Mutations in a nanobody designed against a DUF4398 domain-containing protein

The starting design was a 125-residue nanobody (VHH), modeled against a helical face of a DUF4398 domain-containing protein from Gammaproteobacteria.

Target sequence: MFNRGFLFSLIFLVSCQMSPPIQEMSDARQAILVAQESGAGNKSTPDIIAAESYLKMAERGLKAGYYSQARNNAIKAKEKALQSLLTLEKIGKEH

Starting nanobody: QVQLQESGGGLVQPGGSLRLSCAASGFSVFIYPVGWFRQAPGKEREFVAASRSVLGRINYADSVKGRFTISTDNAKNTVYLQMNSLNSGDTAVYYCAADLGLLRDLTRLENYDYWGQGTQVTVSS

The two are predicted to dock like this:
């Protein structure tokens, strides 16, 4: 007869694992798409390059099962893409 | 702190015009979609018009196409709704709303995260 208390403890420990960062990855891809489609990458080339690099790192982390690292890199990718859009907006306001 | 404030509502005769304004703070109306919705007494809130200025994308409800025009003043961070050829079916509280999810369906009210308080438009008989 197996130990039910031990199995419940294992199930509880496993249920505390972090989930894949699906929403953060989707948000990053969408922000990069908007930055590319708007032409912000032409006005803020370093920001869009950084955004794409962070997204690539997030994708690698996701494949390797490093979900906290992948989540952080996806957030940084989105932030860089948004920075490029803010730069595009500032240029438009100055004209 | 994200805020939206509508203005420009009022009483107007059939065939008349009004311009609604949506002054936004805490986010860019250039980057994020802003939508107009309306709610007539006893009816559900319905889509009117929306703009994603950074991509040059505009959507109108069929019932307002050709009569209403959405526009954006990025320097003032304000979105306008020009309403022409008004009729009694346009009587409602008009709300502006912001979608901070970037590439969601602009016509779905559930995709809008922040809402203004509303401004009453009344088309008298």
């Amino acid at each position: 007869m197996f130990n039910r208390g031990f199995l419940f403890s294992l199930i509880f420990l496993v249920s505390c694992q972090m989930s894949p960062p699906i929403q953060e990855m989707s948000d990053a891809r969408q922000a990069i798409l908007v930055a590319q489609e708007s032409g912000a990458g032409n006005k803020s080339t370093p920001d869009i390059i950084a955004a794409e690099s962070y997204l690539k790192m997030a994708e690698r982390g996701l494949k390797a099962g490093y979900y906290s690292q992948a989540r952080n890199n996806a957030i940084k990718a989105k932030e860089k893409a948004l920075q490029s859009l803010l730069t595009l907006e500032k240029i438009g306001k100055e004209h | 702190q994200v805020q939206l404030q509508e203005s420009g509502g009022g009483l107007v005769q059939p065939g008349g015009s009004l311009r609604l304004s949506c002054a936004a703070s805490g986010f860019s109306v250039f980057i994020y979609p802003v939508g107009w919705f309306r709610q007539a007494p006893g009816k559900e809130r319905e889509f009117v018009a929306a703009s994603r200025s950074v991509l040059g994308r505009i959507n109108y409800a069929d019932s307002v196409k050709g009569r209403f025009t959405i526009s954006t003043d990025n320097a003032k961070n304000t979105v306008y709704l020009q309403m022409n050829s008004l009729n009694s079916g346009d009587t409602a509280v008009y709300y502006c709303a912001a979608d901070l999810g970037l590439l969601r369906d602009l016509t779905r009210l559930e995709n809008y995260d922040y809402w203004g308080q509303g401004t009453q438009v009344t088309v008298s008989s």

All three of the nanobody's complementarity-determining regions (CDRs) met the target. In CDR1, Ser28 formed a hydrogen bond with target Glu89, Phe30 lay against target Leu88 and Glu89, and Ile31 rested on target Leu85 and Leu86. Leu55 of CDR2 sat against target Glu37 and Ser38. In CDR3, Leu102 covered target Ala31, while Leu103 made a backbone hydrogen bond to target Gln30 and leaned on target Gln30, Leu33 and Val34.

All structures and binding effects were computed, and none was checked by experiment. Numbering is sequential along each chain and follows no antibody scheme. Each variant was made by mutating the best design so far and was compared with it.

1. Gly101 to Arg left computed binding about the same. Like the glycine, this CDR3 arginine only grazed target Gln30, and nearby binder Leu103 lost its packing against target Gln30, Leu33 and Val34. The starting design was retained.

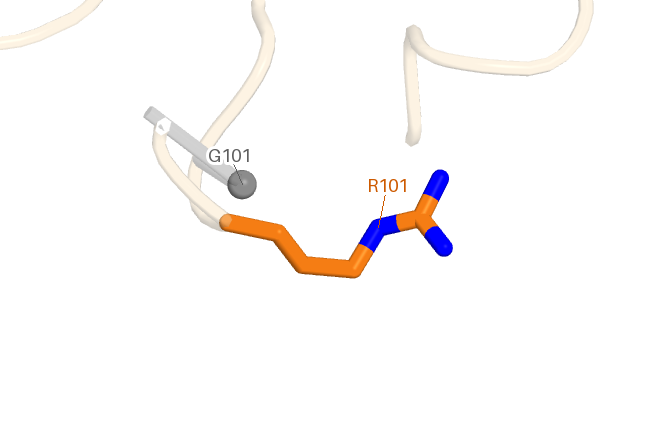
Gly101 to Arg, with the old side chain gray and the new one orange; target residues, blue in the close-ups, are too distant to appear here. Only one of the repeated predictions is pictured each time, with dashes for its possible hydrogen bonds; the description keeps to bonds found in a majority of the models.

2. With Arg52 to Gln and Gly101 to Arg, computed binding went up. In CDR2, Arg52 had lacked a steady partner, whereas Gln52 brushed target Val34; Arg101 lightly touched target Gln23, Asp27 and Gln30. Binder Leu55 gained contact with target Val34 and binder Arg104 formed a salt bridge with target Glu37, although Leu103 again lost its packing. Since Arg101 alone had been neutral, Gln52 appeared to make the difference in this pairing, perhaps by letting neighboring side chains settle. Both mutations were carried forward.

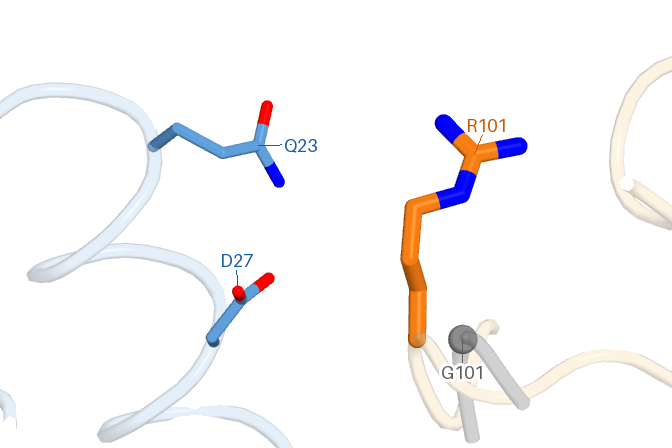
Gly101 to Arg, with target Gln23 and Asp27.

3. Phe30 to Ile ranked far lower. The ring had lain against target Glu89, but the isoleucine found no lasting contact, and the nanobody adopted a different pose. A shorter, branched side chain probably could not replace the broad aromatic face.

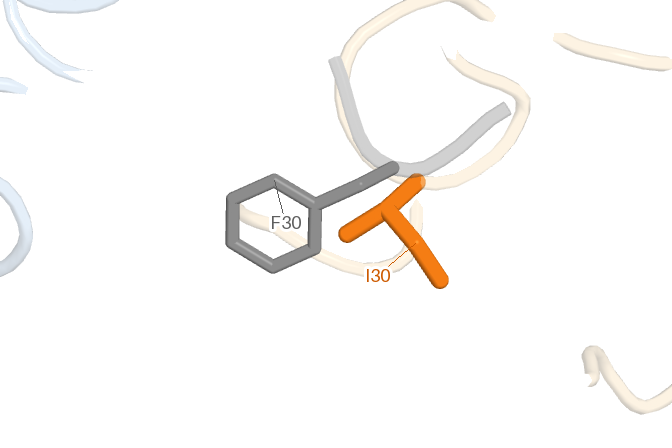
Phe30 to Ile, with the old binder laid onto the new pose and no target residue near enough to draw.

4. The predicted effect of Tyr32 to Trp with Leu102 to Asp was strongly negative. Position 32 traded a faint contact with target Leu82 for one with target Leu86. Leu102 had covered target Gln30, Ala31 and Val34, whereas Asp102 formed a salt bridge with target Lys78. The pose shifted, pulling binder Leu55 off target Glu37 and Ser38 and breaking the salt bridge of binder Arg104. The new charge pair apparently did not repay these losses.

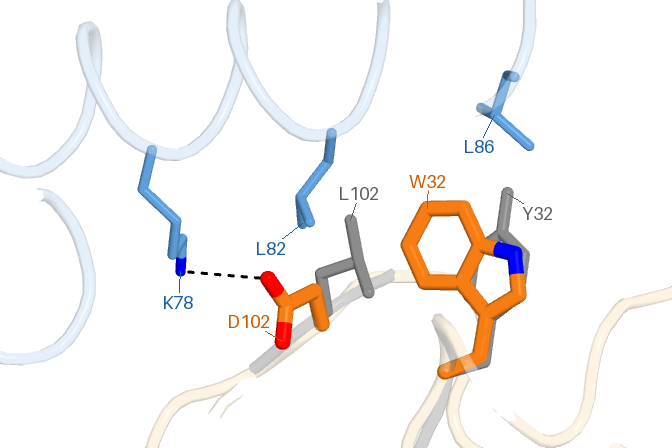
Leu102 to Asp and Tyr32 to Trp near target Lys78, Leu82 and Leu86, with the old binder laid onto the new pose.

5. Ile31 to Asp with Leu55 to Arg was expected to hurt greatly. Ile31 had rested on target Leu85 and Leu86, and Leu55 on target Val34, Glu37 and Ser38; the variant could not be placed reliably. Both mutations put charges where nonpolar side chains had fitted, and either could have been responsible.

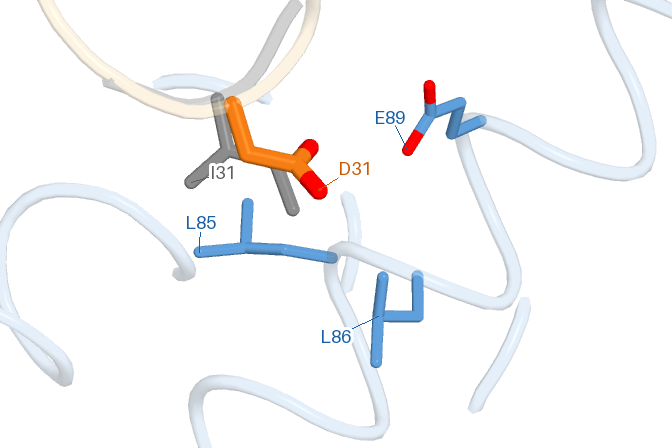
Ile31 to Asp, superposed on the earlier pose, with target Leu85, Leu86 and Glu89.

6. Phe30 to Trp with Tyr32 to Trp ranked worse. In a different pose, position 30 left target Glu89 for target Val34 and Leu85, and position 32 moved from the edge of target Leu82 onto target Leu86. Both larger rings found nonpolar partners, but possibly at the cost of a better overall fit.

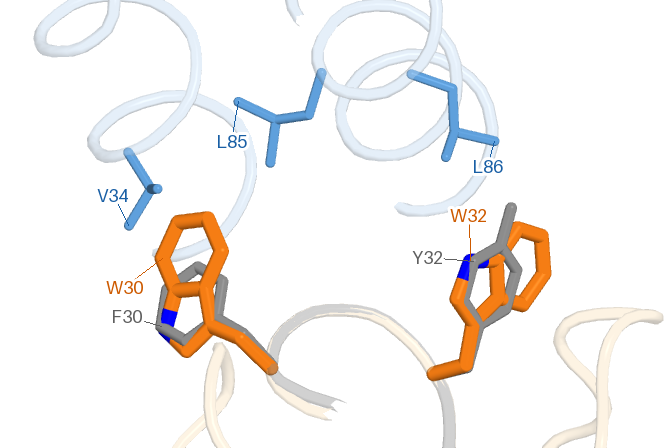
Phe30 to Trp and Tyr32 to Trp near target Val34, Leu85 and Leu86, with the old binder laid onto the new pose.

7. After Val54 to Phe, computed binding went down sharply. This CDR2 valine had skimmed target Val34, Ser38, Leu85 and Leu88, and no dependable pose emerged with phenylalanine. The light contacts may have outlined a space too small for a ring.

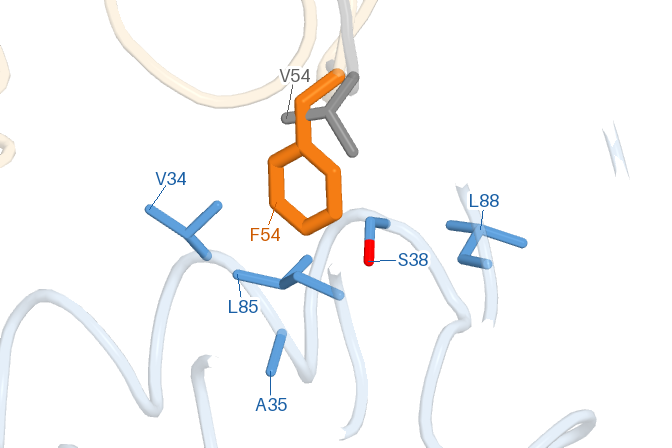
Val54 to Phe, superposed on the earlier pose, with target Val34, Ala35, Ser38, Leu85 and Leu88.

8. Ile31 to Asp, on its own, ranked far worse. The fit against target Leu85 and Leu86 gave way to an uncertain placement, so this mutation was sufficient to reproduce the result of variant 5. A carboxylate would likely be costly to bury against leucines and might also be repelled by target Glu89.

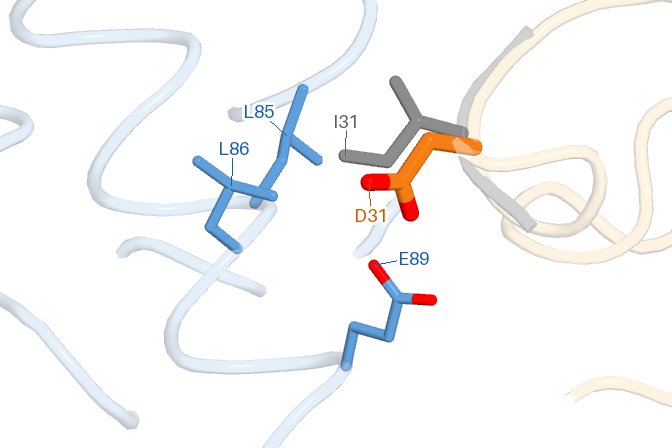
Ile31 to Asp beside target Leu85, Leu86 and Glu89, with the variant laid onto the earlier pose.

9. For Ser28 to Lys with Leu102 to Val, the predicted effect was very negative. Ser28 had hydrogen-bonded to target Glu89 and Leu102 had covered target Gln30, Ala31 and Val34, but the variant had no well-defined position. Lysine could in principle pair with the glutamate, while valine might fall short of its patch; their effects were not separated.

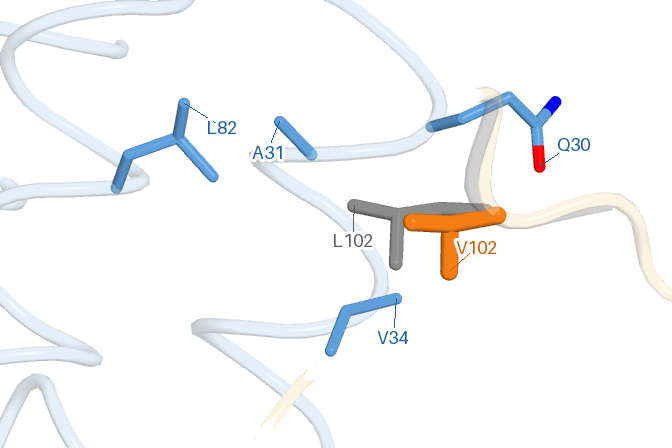
Leu102 to Val, superposed on the earlier pose, with target Gln30, Ala31, Val34 and Leu82.

10. Ile31 to Leu was expected to hurt severely. Although leucine matches isoleucine in size and nonpolar character, the seat on target Leu85 and Leu86 was no longer reliably modeled. This suggested that shape mattered here, including where the side chain branches.

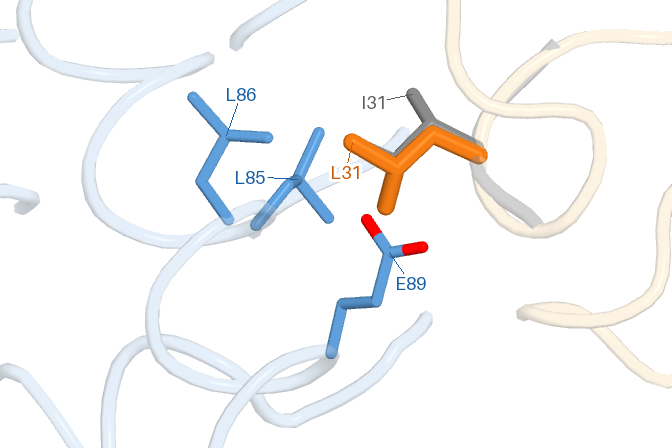
Ile31 to Leu, superposed on the earlier pose, with target Leu85, Leu86 and Glu89.

11. Leu55 to Phe with Leu102 to Ile ranked much lower. The two leucines had flanked target Val34, and their replacement left the pose unresolved. Extra bulk at position 55 or altered branching at 102 could have spoiled the fit, even though both stayed hydrophobic.

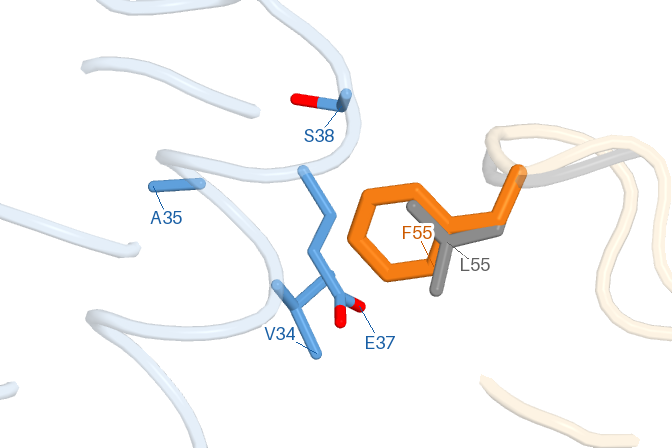
Leu55 to Phe, superposed on the earlier pose, with target Val34, Ala35, Glu37 and Ser38.

12. Tyr32 to Phe ranked higher. The CDR1 tyrosine had only grazed target Leu82, whereas phenylalanine settled against it. Removing the polar hydroxyl probably suited the ring to this nonpolar surface, without the bulk of the tryptophan tried earlier. This became the best design so far.

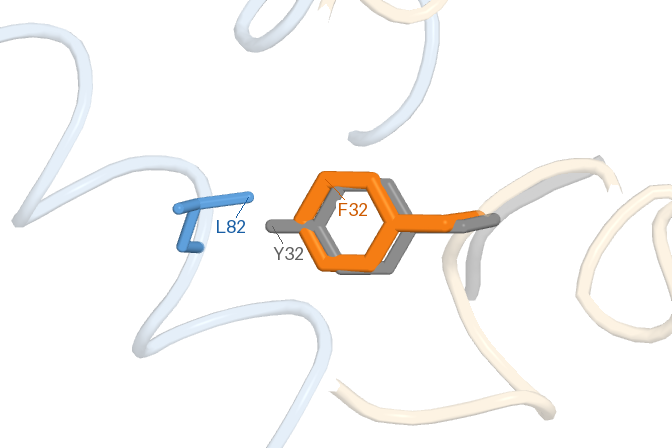
Tyr32 to Phe, with target Leu82.

13. With Ile31 to Val and Leu102 to Val, computed binding went down steeply. The original side chains had reached target Leu85 and Leu86 and target Gln30, Ala31 and Val34, respectively; the variant had no trustworthy pose. Each mutation removed a carbon, plausibly loosening the fit, though neither was tested alone.

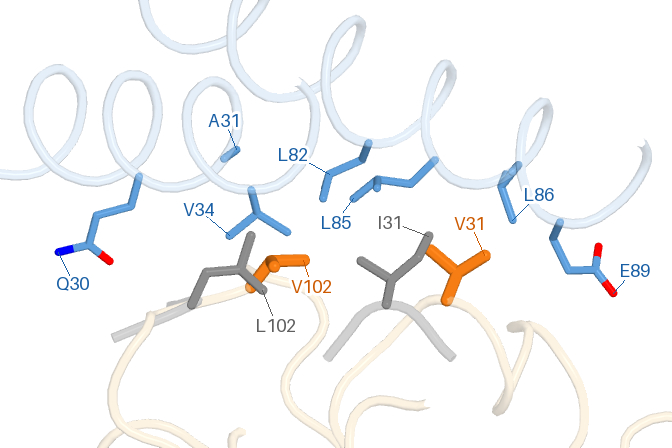
Leu102 to Val and Ile31 to Val, with target Gln30, Ala31, Val34, Leu82, Leu85, Leu86 and Glu89.

14. Ser28 to Trp with Phe32 to Met had a negative predicted effect. Position 28 exchanged its hydrogen bond to target Glu89 for nonpolar contact with target Leu86, while Met32 stayed against target Leu82. The cost may have come from the lost hydrogen bond or from replacing a rigid ring with a flexible chain.

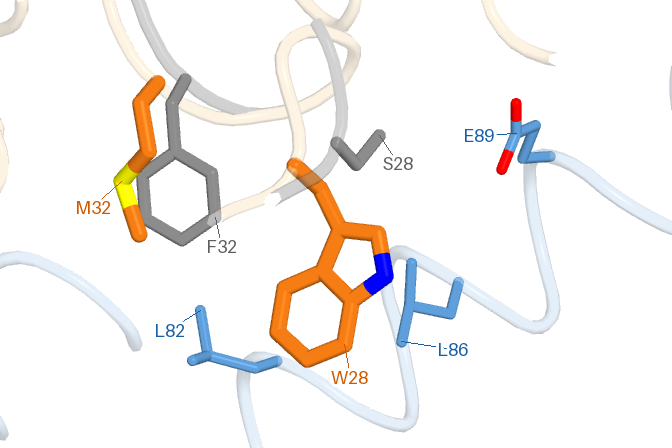
Ser28 to Trp and Phe32 to Met, with target Leu82, Leu86 and Glu89.

15. Ile31 to Pro with Leu100 to His ranked far worse. Pro31 kept target Leu85 but exchanged target Leu86 for Leu82. In CDR3, His100 made a backbone hydrogen bond to target Lys78, which the leucine had scarcely reached. Binder Arg101 also gained contact with target Asp27, and binder Leu103 a backbone hydrogen bond to target Gln30. These gains did not explain the outcome; proline may have strained CDR1.

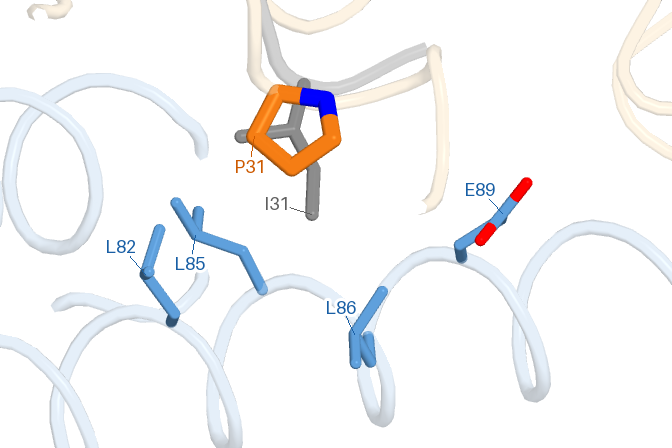
Ile31 to Pro, with target Leu82, Leu85, Leu86 and Glu89.

16. Phe32 to Tyr with Leu55 to Gly was expected to hurt greatly. Phe32 had met target Leu82, and Leu55 target Val34, Glu37 and Ser38, but no convincing pose remained. Because variant 2 had held its pose with Tyr32 and differed only at position 55, the missing leucine side chain was the likely cause.

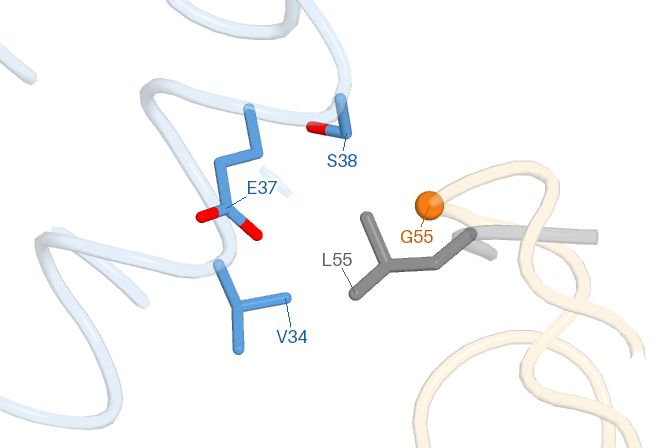
Leu55 to Gly, with target Val34, Glu37 and Ser38.

17. Ile31 to Leu with Leu100 to His sent computed binding far down. Ile31 had sat on target Leu85 and Leu86, with Leu100 near target Lys78, and the new placement was uncertain. Leu31 alone had done the same in variant 10, and histidine evidently did not compensate.

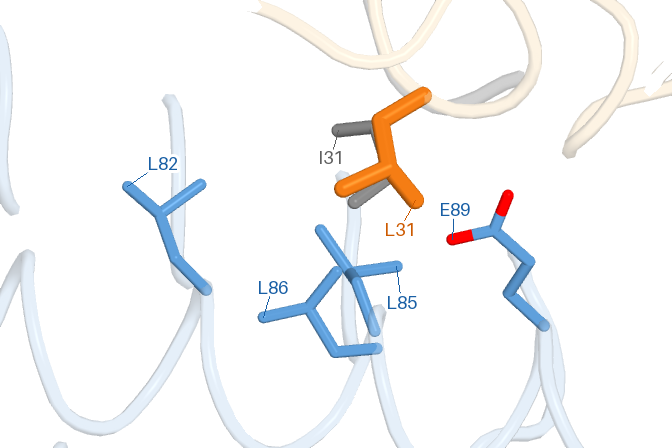
Ile31 to Leu, with target Leu82, Leu85, Leu86 and Glu89.

18. Phe30 to Tyr with Leu100 to Gly ranked much lower. Phe30 had lain along target Glu89 and Leu100 had brushed target Lys78; the variant could not be positioned with confidence. A poorly accommodated hydroxyl or a more flexible CDR3 could each have contributed.

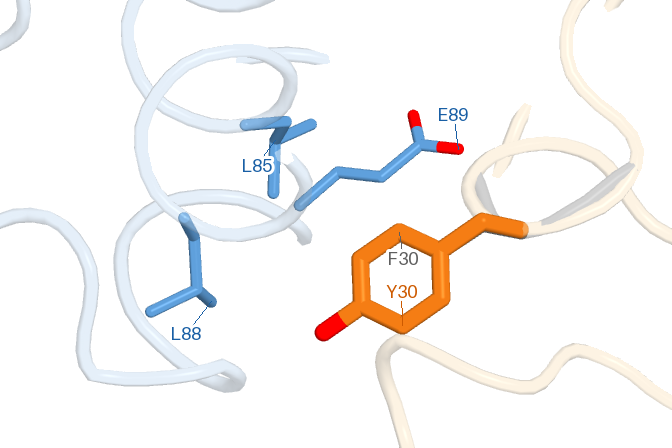
Phe30 to Tyr, superposed on the earlier pose, with target Leu85, Leu88 and Glu89.

19. The predicted effect of Ser28 to Arg with Asp99 to Asn was positive. Arg28 replaced the hydrogen bond to target Glu89 with a salt bridge, although it also approached the like charge of target Lys93. Position 99 in CDR3 had no steady target contact before or after. The salt bridge was a plausible explanation, but removing the aspartate's charge may also have helped near this acidic surface. Both mutations were kept.

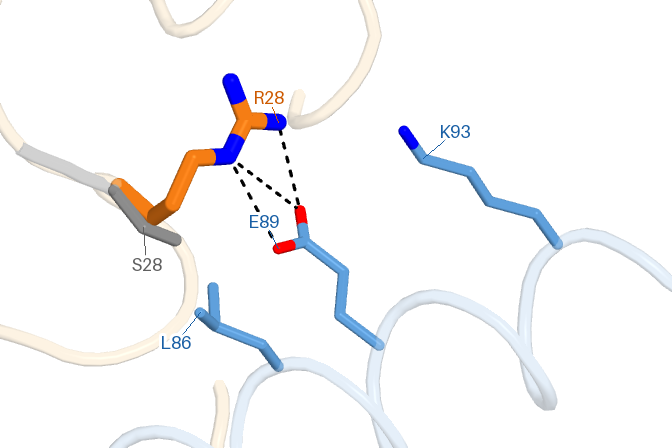
Ser28 to Arg, with target Leu86, Glu89 and Lys93.

Variant 19 was the best design overall. It carried Ser28 to Arg, Tyr32 to Phe, Arg52 to Gln, Asp99 to Asn and Gly101 to Arg, ranked far better than the starting design, and had a confidently predicted interface.

Final nanobody: QVQLQESGGGLVQPGGSLRLSCAASGFRVFIFPVGWFRQAPGKEREFVAASQSVLGRINYADSVKGRFTISTDNAKNTVYLQMNSLNSGDTAVYYCAANLRLLRDLTRLENYDYWGQGTQVTVSS

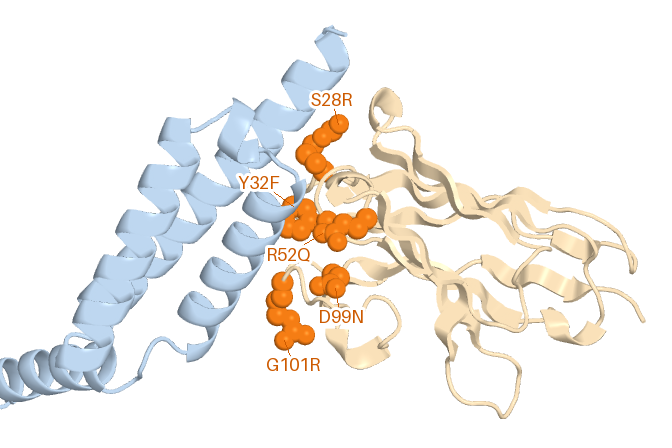
The whole final complex, with the target pale blue, the binder pale orange and the side chains that differ from the start as orange spheres.

The predictions favored a closely fitted hydrophobic center with positive charges facing the target's glutamates. In CDR1, this meant Phe30 against target Leu88 and Glu89, Ile31 on target Leu85 and Leu86, and Phe32 on target Leu82. Binder Leu55 and Leu102 covered the helical stretch from target Gln30 to Ser38, while binder Arg28 and Arg104 paired with target Glu89 and Glu37, respectively. In CDR2, a small side chain was preferred at position 54, and glutamine was preferred to arginine at 52, at least alongside Arg101.

The clearest changes to avoid in the binder were replacing Ile31, even with leucine, exchanging the Phe30 ring for isoleucine, enlarging Val54 to phenylalanine and removing the Leu55 side chain. Every variant that replaced Leu100 or Leu102 or put tryptophan in CDR1 also ranked lower, although each carried two mutations. For this target, the predictions favored nonpolar side chains of a particular shape over added bulk or hydrophobicity alone.